Mutating an antibody against a Cellvibrionaceae pseudouridine synthase

The target was a Cellvibrionaceae protein annotated as a pseudouridine synthase, possibly just one domain of it.

Target sequence: MTAVLSILSAIETELKSTQLWSEQRPSDEALASSQPFCIDTLTLPQWIQFVLLERLKHMIKLDTPLPAQCGVAPMAEEYFKPTNDGQRLIALLNELDQVLSRQTTR

The site combined helical surface, including W47 to L62, with the loops S33 to F37 and T64 to G71. The binder was an antibody Fv.

Starting sequences: VH: EVQLVQSGAEVKKPGESLRISCKGSGYIFTYSSITWVRQMPGKGLEWMGRINLYYSVTNYSPSFQGHVTISADKSISTAYLQWSSLKASDTAMYYCARTDFFGNGNLDYWGQGTLVTVSS VL: DIQMTQSPSSLSASVGDRVTITCRASQSISGYLNWYQQKPGKAPKLLIYAASRLESGVPSRFSGSGSGTDFTLTISSLQPEDFATYYCQQGYDIASLTFGQGTKVEIK

Predicted starting complex, target first:
Amino acid sequence: MTAVLSILSAIETELKSTQLWSEQRPSDEALASSQPFCIDTLTLPQWIQFVLLERLKHMIKLDTPLPAQCGVAPMAEEYFKPTNDGQRLIALLNELDQVLSRQTTR
Amino acid sequence: EVQLVQSGAEVKKPGESLRISCKGSGYIFTYSSITWVRQMPGKGLEWMGRINLYYSVTNYSPSFQGHVTISADKSISTAYLQWSSLKASDTAMYYCARTDFFGNGNLDYWGQGTLVTVSS
Amino acid sequence: DIQMTQSPSSLSASVGDRVTITCRASQSISGYLNWYQQKPGKAPKLLIYAASRLESGVPSRFSGSGSGTDFTLTISSLQPEDFATYYCQQGYDIASLTFGQGTKVEIK
């Protein structure tokens, strides 16, 4: 639980420090996309900010079982491939999956 | 623990209506979509449609559009699959499944199945 | 919609064999390909998501690979409990998921 919150905080900090944090929430229509990670309506950093972080924090606050993994790191690798950056964010997403797999009971 | 529990088996006649249910527990129900999958006897898996519970958006396979209705009652964490007029060809096992919360498009938890038999 | 074609439709194998099942998409689905195992009378069980990531509790003899249109499920050393039907499924278009037709793995 604490380890998950630590990683979520680190992801938020990384998004902010690399200027990937958005000040404006996407529309409900954009967030309801039928594509994986809302790839047709959001950037991956927006999806992380407004879906991943918000929902995981809410699940923790409610003491709801967390998923066994997120599986976001492979998508981040693809997203950042053209610019060859985002390595720290990718590492944090992999770390999140590792921590989730250790804490989660199915 | 995450569970999807479906309503019991049904024996029906052509032309009758039917609604089967899928109750989710152990997670925040609206954070996942519920998908319905048909499996006819001895056949493969067929996607029927899904409901996005957070935004109340429903999508249907063209093969089932107009034949079935997918709905939910969020207050009791339950999704429904409904026919207004069953056909003999609707005889099959029906599964509900949860679409992955994290956008991978996978079906990570499945209900036990509801057998629907439609015969004259 | 996105059509998924599995090969072969069935195969016979012995315990200890290496088994390979392929899945081809009619258009690129990036890495959004999932694999399921189904035994008679049971619901399908997720094995692999995002083309290559093992679901929790899945034995390491299972592996997945591929991206774009061509994907492979491999069982490195077939065990008695692995005789089942396997399905691929694209998760790229969540509003219109599609499954492969299935591959039945039978004892030789």
């Amino acid at each position: 639980m604490t380890a998950v919150l630590s990683i979520l905080s680190a992801i938020e900090t990384e998004l902010k420090s690399t200027q990937l944090w958005s000040e404006q929430r996407p529309s409900d229509e954009a967030l309801a996309s039928s594509q994986p990670f809302c790839i047709d309506t959001l950037t991956l950093p927006q999806w992380i900010q407004f879906v991943l972080l918000e929902r995981l924090k809410h699940m923790i606050k409610l003491d709801t079982p967390l998923p066994a993994q997120c599986g976001v790191a492979p998508m981040a690798e693809e997203y950042f491939k053209p610019t060859n950056d985002g390595q720290r964010l990718i590492a944090l997403l992999n770390e999140l999956d590792q921590v989730l797999s250790r804490q989660t009971t199915r | 623990e995450v569970q999807l529990v479906q309503s019991g088996a049904e024996v029906k006649k052509p032309g009758e209506s039917l609604r089967i249910s899928c109750k989710g527990s152990g997670y925040i129900f609206t954070y996942s979509s519920i998908t319905w999958v048909r499996q006819m006897p001895g056949k493969g898996l067929e996607w029927m449609g899904r409901i996005n519970l957070y935004y109340s958006v429903t999508n249907y396979s063209p093969s089932f559009q107009g034949h079935v209705t997918i709905s939910a009652d969020k207050s009791i964490s339950t999704a429904y699959l409904q026919w207004s007029s069953l056909k003999a060809s609707d005889t099959a096992m029906y599964y509900c499944a949860r679409t992955d919360f994290f956008g991978n498009g996978n079906l990570d938890y499945w209900g036990q199945g509801t057998l629907v038999t439609v015969s004259s | 919609d996105i059509q998924m074609t599995q090969s072969p439709s069935s195969l016979s194998a012995s315990v200890g064999d290496r088994v390979t099942i392929t899945c081809r998409a009619s258009q690129s689905i990036s890495g959004y390909l999932n694999w399921y195992q189904q035994k008679p009378g049971k619901a399908p069980k997720l094995l692999i998501y995002a083309a290559s990531r093992l679901e929790s509790g899945v034995p390491s003899r299972f592996s997945g690979s591929g991206s774009g249109t061509d994907f492979t499920l491999t069982i490195s050393s077939l065990q008695p409990e692995d005789f089942a039907t396997y399905y691929c499924q694209q998760g790229y278009d969540i509003a219109s998921l599609t499954f492969g037709q299935g591959t039945k793995v039978e004892i030789k």

Numbering runs sequentially along each chain. Antibody residues are marked heavy or light, and unmarked residues are the target's. All structures and binding effects here are model predictions, not experimental findings. Each design was built on the best so far, the incumbent, initially the starting Fv, which had no reliable pose.

The first design, light Y92E/D93Y, changed two CDR-L3 residues with no assignable contacts. The variant was predicted to bind about as strongly as the incumbent. It also lacked a reliable pose and was set aside.

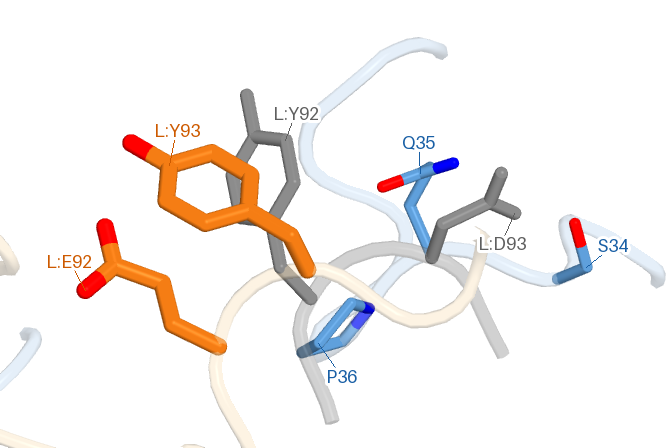
Light Y92E/D93Y near S34, Q35 and P36, with old side chains gray, new ones orange and target residues blue. Dashes in these pictures mark polar contacts in a single prediction; the text follows the consensus of the predictions, so the two can differ.

Light Y32F removed a hydroxyl from a CDR-L1 residue whose contacts were likewise unknown. The complex showed improved binding in the model and became the incumbent. A credible pose emerged, with light F32 against P36, F37 and M75. This nonpolar patch plausibly suited a ring with no polar group to bury.

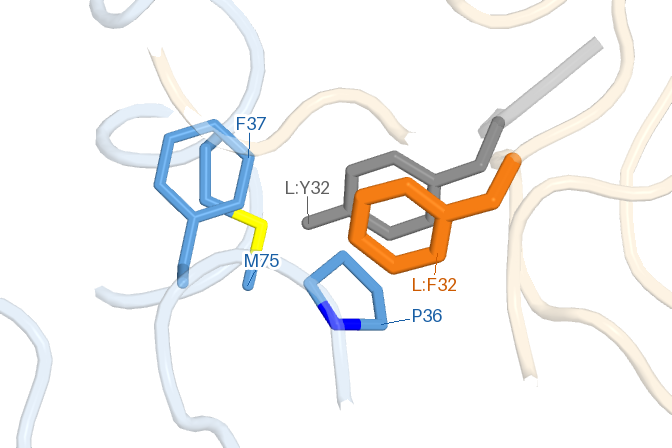
Light Y32F with P36, F37 and M75.

Heavy G103T altered a CDR-H3 glycine that made a backbone-to-backbone hydrogen bond with F37. Predicted affinity fell sharply, and the pose became uncertain. So close an approach may need glycine's small size or backbone freedom.

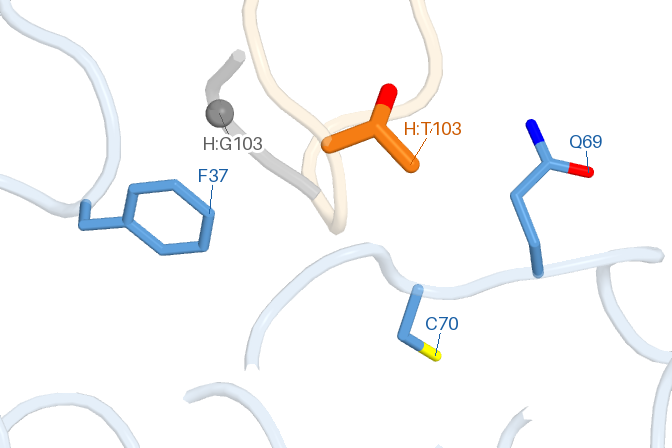
Heavy G103T with F37, Q69 and C70.

Heavy I28S replaced a CDR-H1 side chain resting on M59 and T64. Computed binding was impaired, and no dependable pose remained. Serine probably offered too little hydrocarbon to cover the methionine.

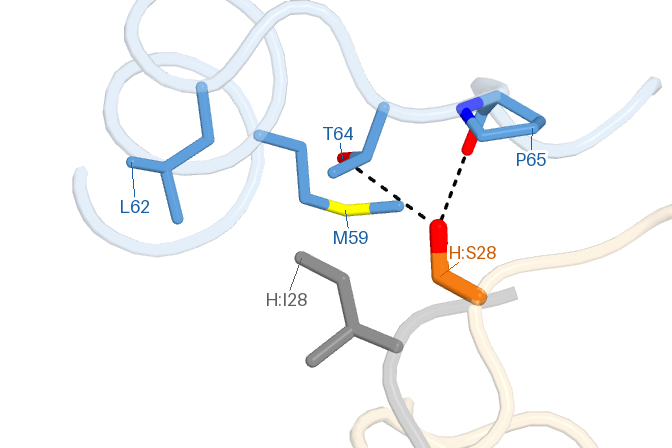
Heavy I28S with M59, L62, T64 and P65.

Heavy N52Y enlarged a CDR-H2 residue that had no consistent contact. This variant was expected to bind more strongly and became the incumbent. The tyrosine hydrogen-bonded to R55, apparently spanning a gap that asparagine could not. Elsewhere, light Y92 gained packing on Q35 and light F32 lost M75.

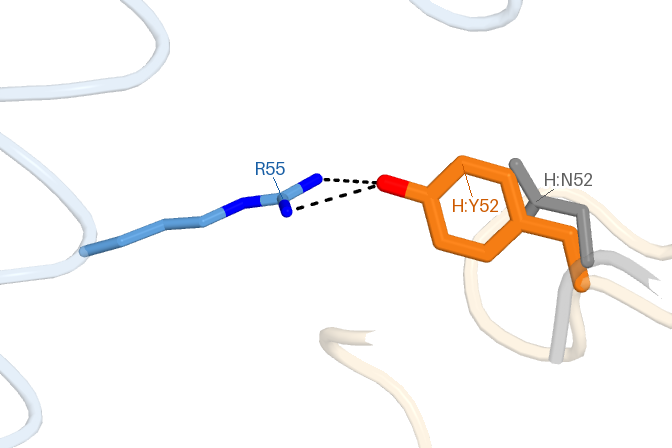
Heavy N52Y with R55.

Heavy Y31K changed a CDR-H1 tyrosine that lay against R55 and M59, hydrogen-bonded to H58 and made a backbone hydrogen bond to R55. The modelled complex bound far more weakly and had no trustworthy pose. Lysine likely sacrificed ring packing while bringing positive charge toward an arginine.

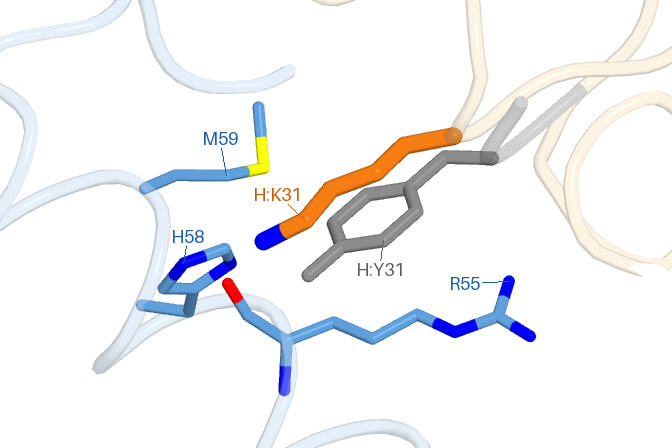
Heavy Y31K laid onto the incumbent's pose, with R55, H58 and M59.

Heavy N104R lengthened a CDR-H3 side chain that packed on F37. Predicted affinity increased, and the mutation was kept. Arginine still met F37, while heavy Y55 gained D28 and light F32 regained M75. Its long chain and flat charged tip may suit an aromatic neighbour.

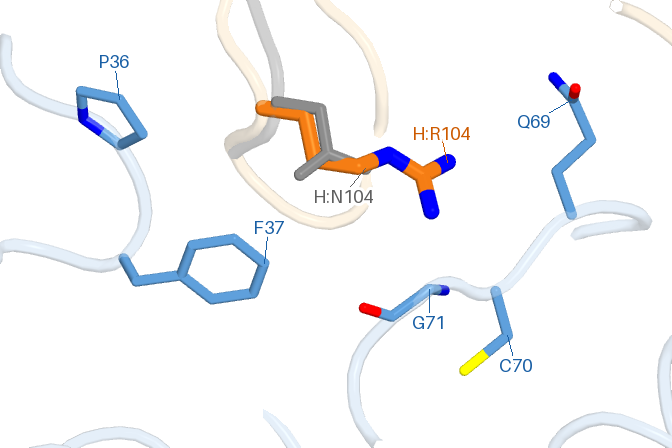
Heavy N104R with P36, F37 and G71.

Light E55T shortened a CDR-L2 residue that only grazed Q69. Computed binding was severely impaired. Threonine made no steady contact, but so small a loss does not explain so large an effect.

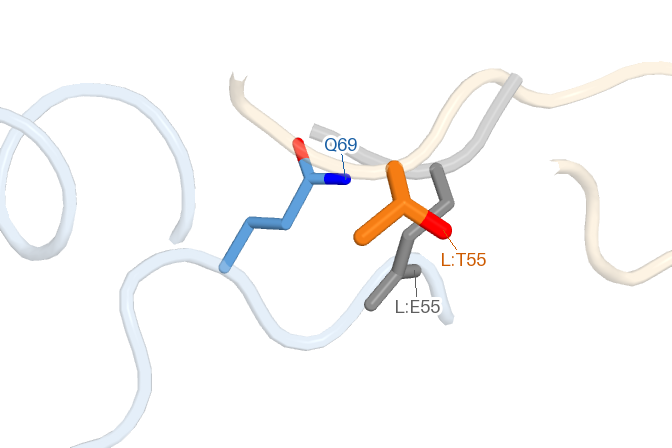
Light E55T with Q69.

Heavy F102L/S30G paired two chains' mutations, the first in CDR-H3 and the second in the light chain's CDR-L1. Heavy F102 had nestled among W47, L52, P67, Q69 and C70, whereas light S30 had no steady partner. The variant was predicted to bind about as well as the incumbent, which stayed. Leucine retained W47, L52 and C70, and light G30 made no steady contact. Heavy F101 gained a backbone hydrogen bond to R55, and light F32 lost M75. The largely hydrophobic pocket seemed not to require a ring.

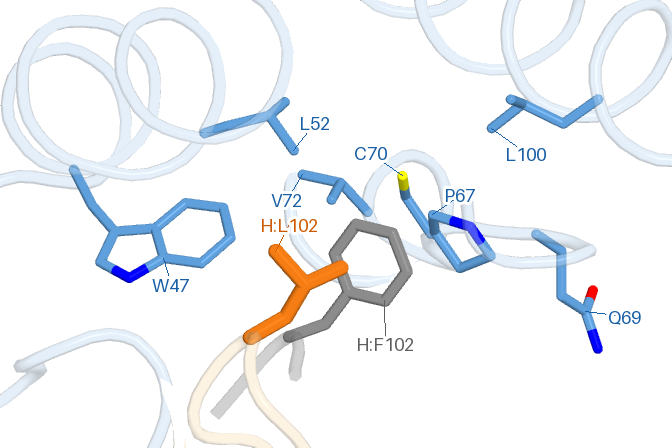
Heavy F102L with W47, L52, P67, Q69 and C70.

The next design combined heavy Y31W, at the tyrosine engaging R55, H58 and M59, with light S56R, at a CDR-L2 serine brushing Q69. Modelled binding dropped steeply. Tryptophan packed on the same three residues without the hydrogen bonds, and arginine reached A68. The pose shifted, and heavy F101 lost L56 and P67. Either larger side chain could have displaced the antibody.

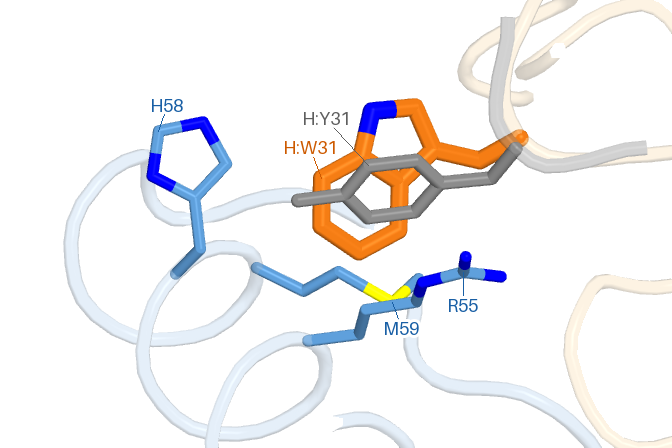
Heavy Y31W with R55, H58 and M59.

Heavy G26N and light D93Y were made together, at a CDR-H1 glycine skimming P65 and an aspartate hydrogen-bonded to S34. Predicted affinity decreased. Asparagine still only skimmed P65, tyrosine merely packed on S34, and L56 changed partners from heavy F101 to heavy F102. The lost hydrogen bond may have mattered, although the effects were not separated.

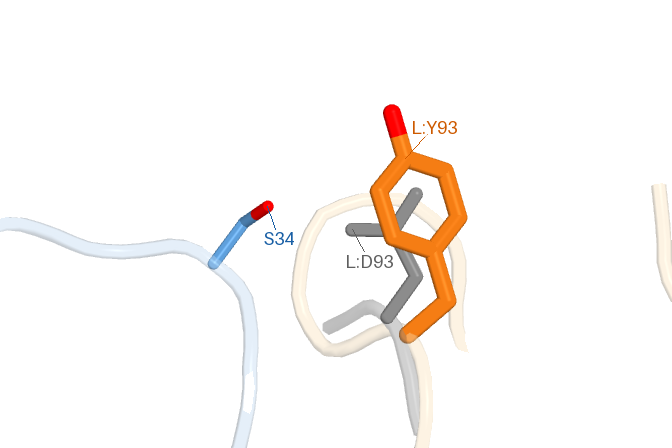
Light D93Y with S34.

Heavy Y55S and light R53I changed a CDR-H2 ring covering D28, L31 and A32 and a CDR-L2 arginine lying on P74. Computed binding was greatly impaired. Serine only grazed A32, and isoleucine only grazed Q69. Heavy Y52 and heavy F101 each gained a contact, but packing on L56, P67 and Q35 was lost. Both replacements were probably too short, and either might have dominated.

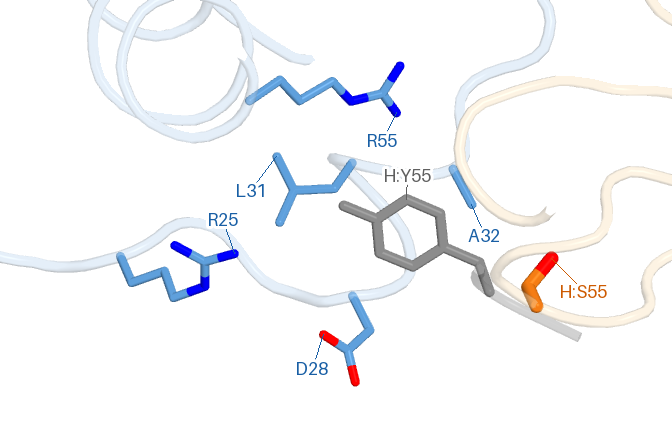
Heavy Y55S with D28, L31, A32 and R55.

Heavy D100Q/F102Y altered a CDR-H3 aspartate with no steady contact and the phenylalanine in the W47 and L52 pocket. The variant was expected to bind much less strongly, and no reliable pose was found. Burying a hydroxyl may have been costly, or the aspartate may have supported the loop's shape.

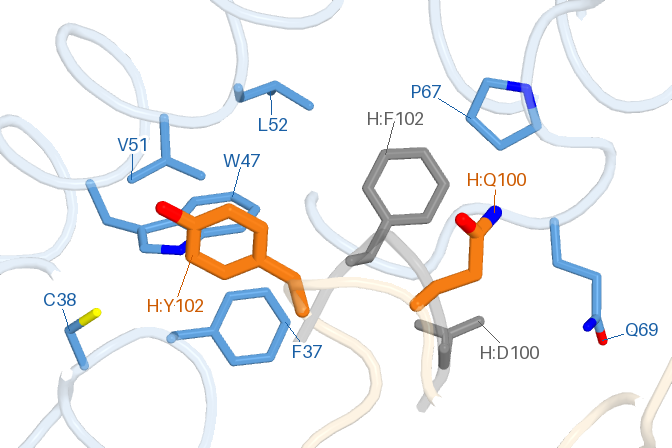
Heavy D100Q/F102Y laid onto the incumbent's pose, with F37, W47, V51, L52 and P67.

Light G91V added a branched side chain to a CDR-L3 glycine that lightly touched P36. The complex showed far poorer predicted binding and no dependable pose. Valine perhaps crowded neighbouring antibody loops or strained the backbone.

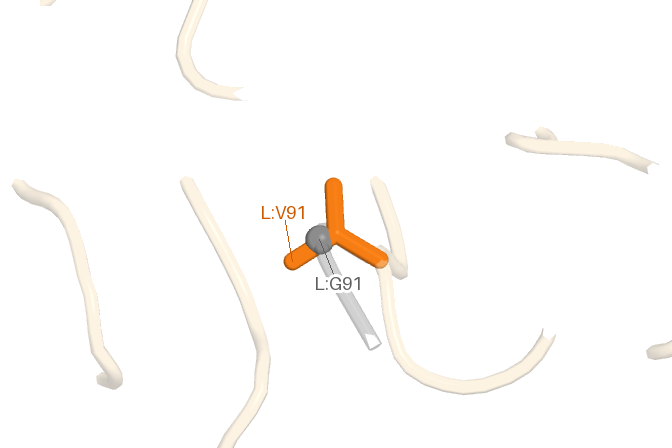
Light G91V laid onto the incumbent's pose, with no target residue close enough to draw.

Heavy F102L was then paired with light I94L. The phenylalanine occupied its pocket, while the CDR-L3 isoleucine packed on S34 and shared a backbone-to-backbone hydrogen bond with it. Predicted affinity rose, making this the incumbent. Heavy L102 lay on P67 and C70, and light L94 kept only the hydrogen bond. Heavy R104 bonded to the G71 backbone, heavy Y52 reached A32, and heavy F101 exchanged L56 and P67 for V51, while heavy Y31 lost its backbone bond to R55. The interface seemed to have resettled. The earlier neutral pairing of heavy F102L hinted that light I94L mattered, but it was never tested alone.

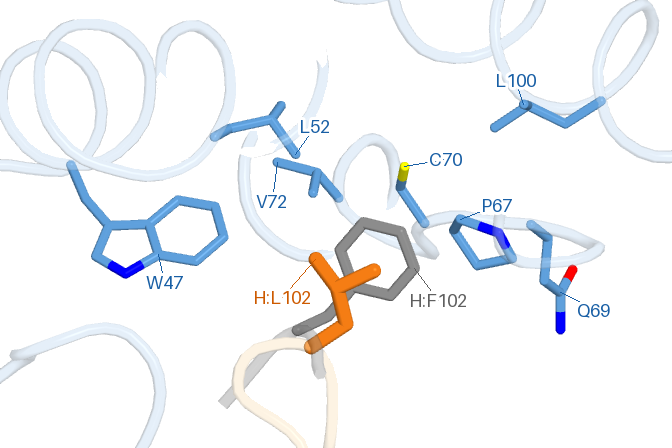
Heavy F102L with W47, L52, P67 and C70.

Heavy I28H revisited the isoleucine on M59 and T64. Modelled binding was impaired. Histidine only brushed H58, L62 and T64. Heavy Y31 and heavy F101 reverted to earlier contacts, while heavy Y54 lost R55 and heavy L102 lost P67. Like serine, histidine seemed a poor substitute for a branched hydrocarbon.

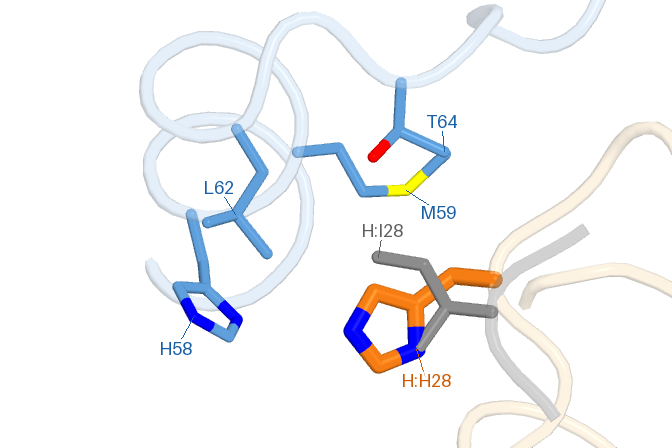
Heavy I28H with H58, M59, L62 and T64.

Heavy Y31D and light F32Y replaced the ring on R55 and M59 and restored the hydroxyl to the ring on P36. The variant was predicted to bind far less strongly. Aspartate made only a backbone hydrogen bond to R55, and light Y32 packed on P36 and F37. Heavy Y55 and heavy F101 gained hydrogen bonds, but packing on D28, A32 and V51 was reduced. Earlier designs made both mutations suspect, and extra hydrogen bonds evidently did not compensate.

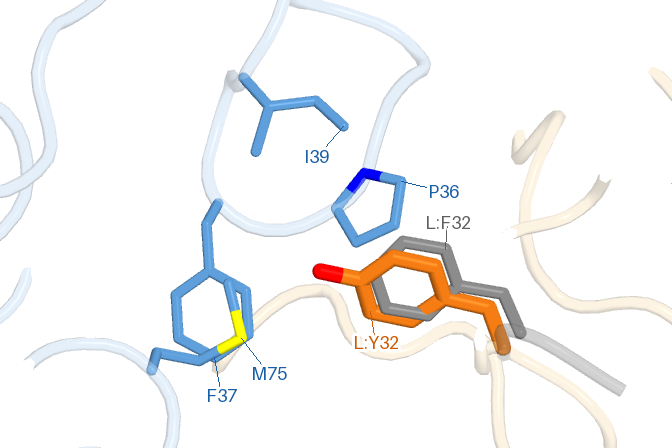
Light F32Y with P36, F37 and M75.

Light S30G, now alone, trimmed the serine that had no steady partner. Computed binding was essentially unchanged, and the incumbent stayed. Glycine made no steady contact either, consistent with a position outside the interface.

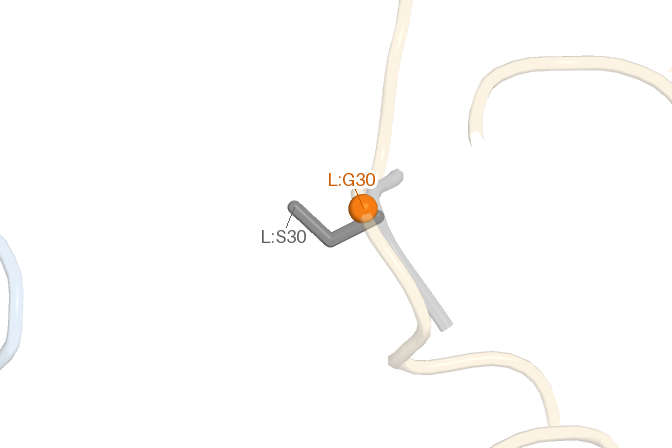
Light S30G, with no target residue close enough to draw.

The best design therefore carried heavy N52Y/F102L/N104R and light Y32F/I94L. It had a confident modelled interface and was predicted to bind far better than the start.

Final sequences: VH: EVQLVQSGAEVKKPGESLRISCKGSGYIFTYSSITWVRQMPGKGLEWMGRIYLYYSVTNYSPSFQGHVTISADKSISTAYLQWSSLKASDTAMYYCARTDFLGRGNLDYWGQGTLVTVSS VL: DIQMTQSPSSLSASVGDRVTITCRASQSISGFLNWYQQKPGKAPKLLIYAASRLESGVPSRFSGSGSGTDFTLTISSLQPEDFATYYCQQGYDLASLTFGQGTKVEIK

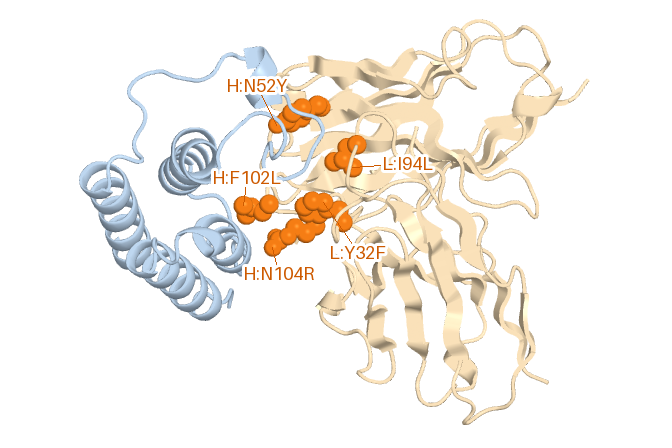
The final complex, with the target pale blue, the antibody pale orange and mutated side chains as orange spheres.

On the helical surface, the predictions favored hydrophobic and aromatic cover: isoleucine at heavy 28 against M59 and T64, tyrosine at heavy 31 against R55 and M59, and tyrosine at heavy 52 near A32. The best design also held heavy Y54 and heavy F101 against R55, and heavy Y55 over D28, L31 and A32, although none was tested alone.

Along the loops, the predictions favored leucine or phenylalanine at heavy 102 near P67 and C70, glycine at heavy 103, arginine at heavy 104 against F37, M75 and the G71 backbone, and phenylalanine at light 32 on P36. Light Y92 packed on Q35, while light D93 and the light L94 backbone hydrogen-bonded to S34.

They argued against polar replacements at heavy 28, lysine at heavy 31 and branched side chains at heavy 103 or light 91. With less certainty, since these came in pairs, they disfavored aspartate or tryptophan at heavy 31, serine at heavy 55 and tyrosine at heavy 102. Light E55 also appeared worth keeping, despite how little of the target it touched.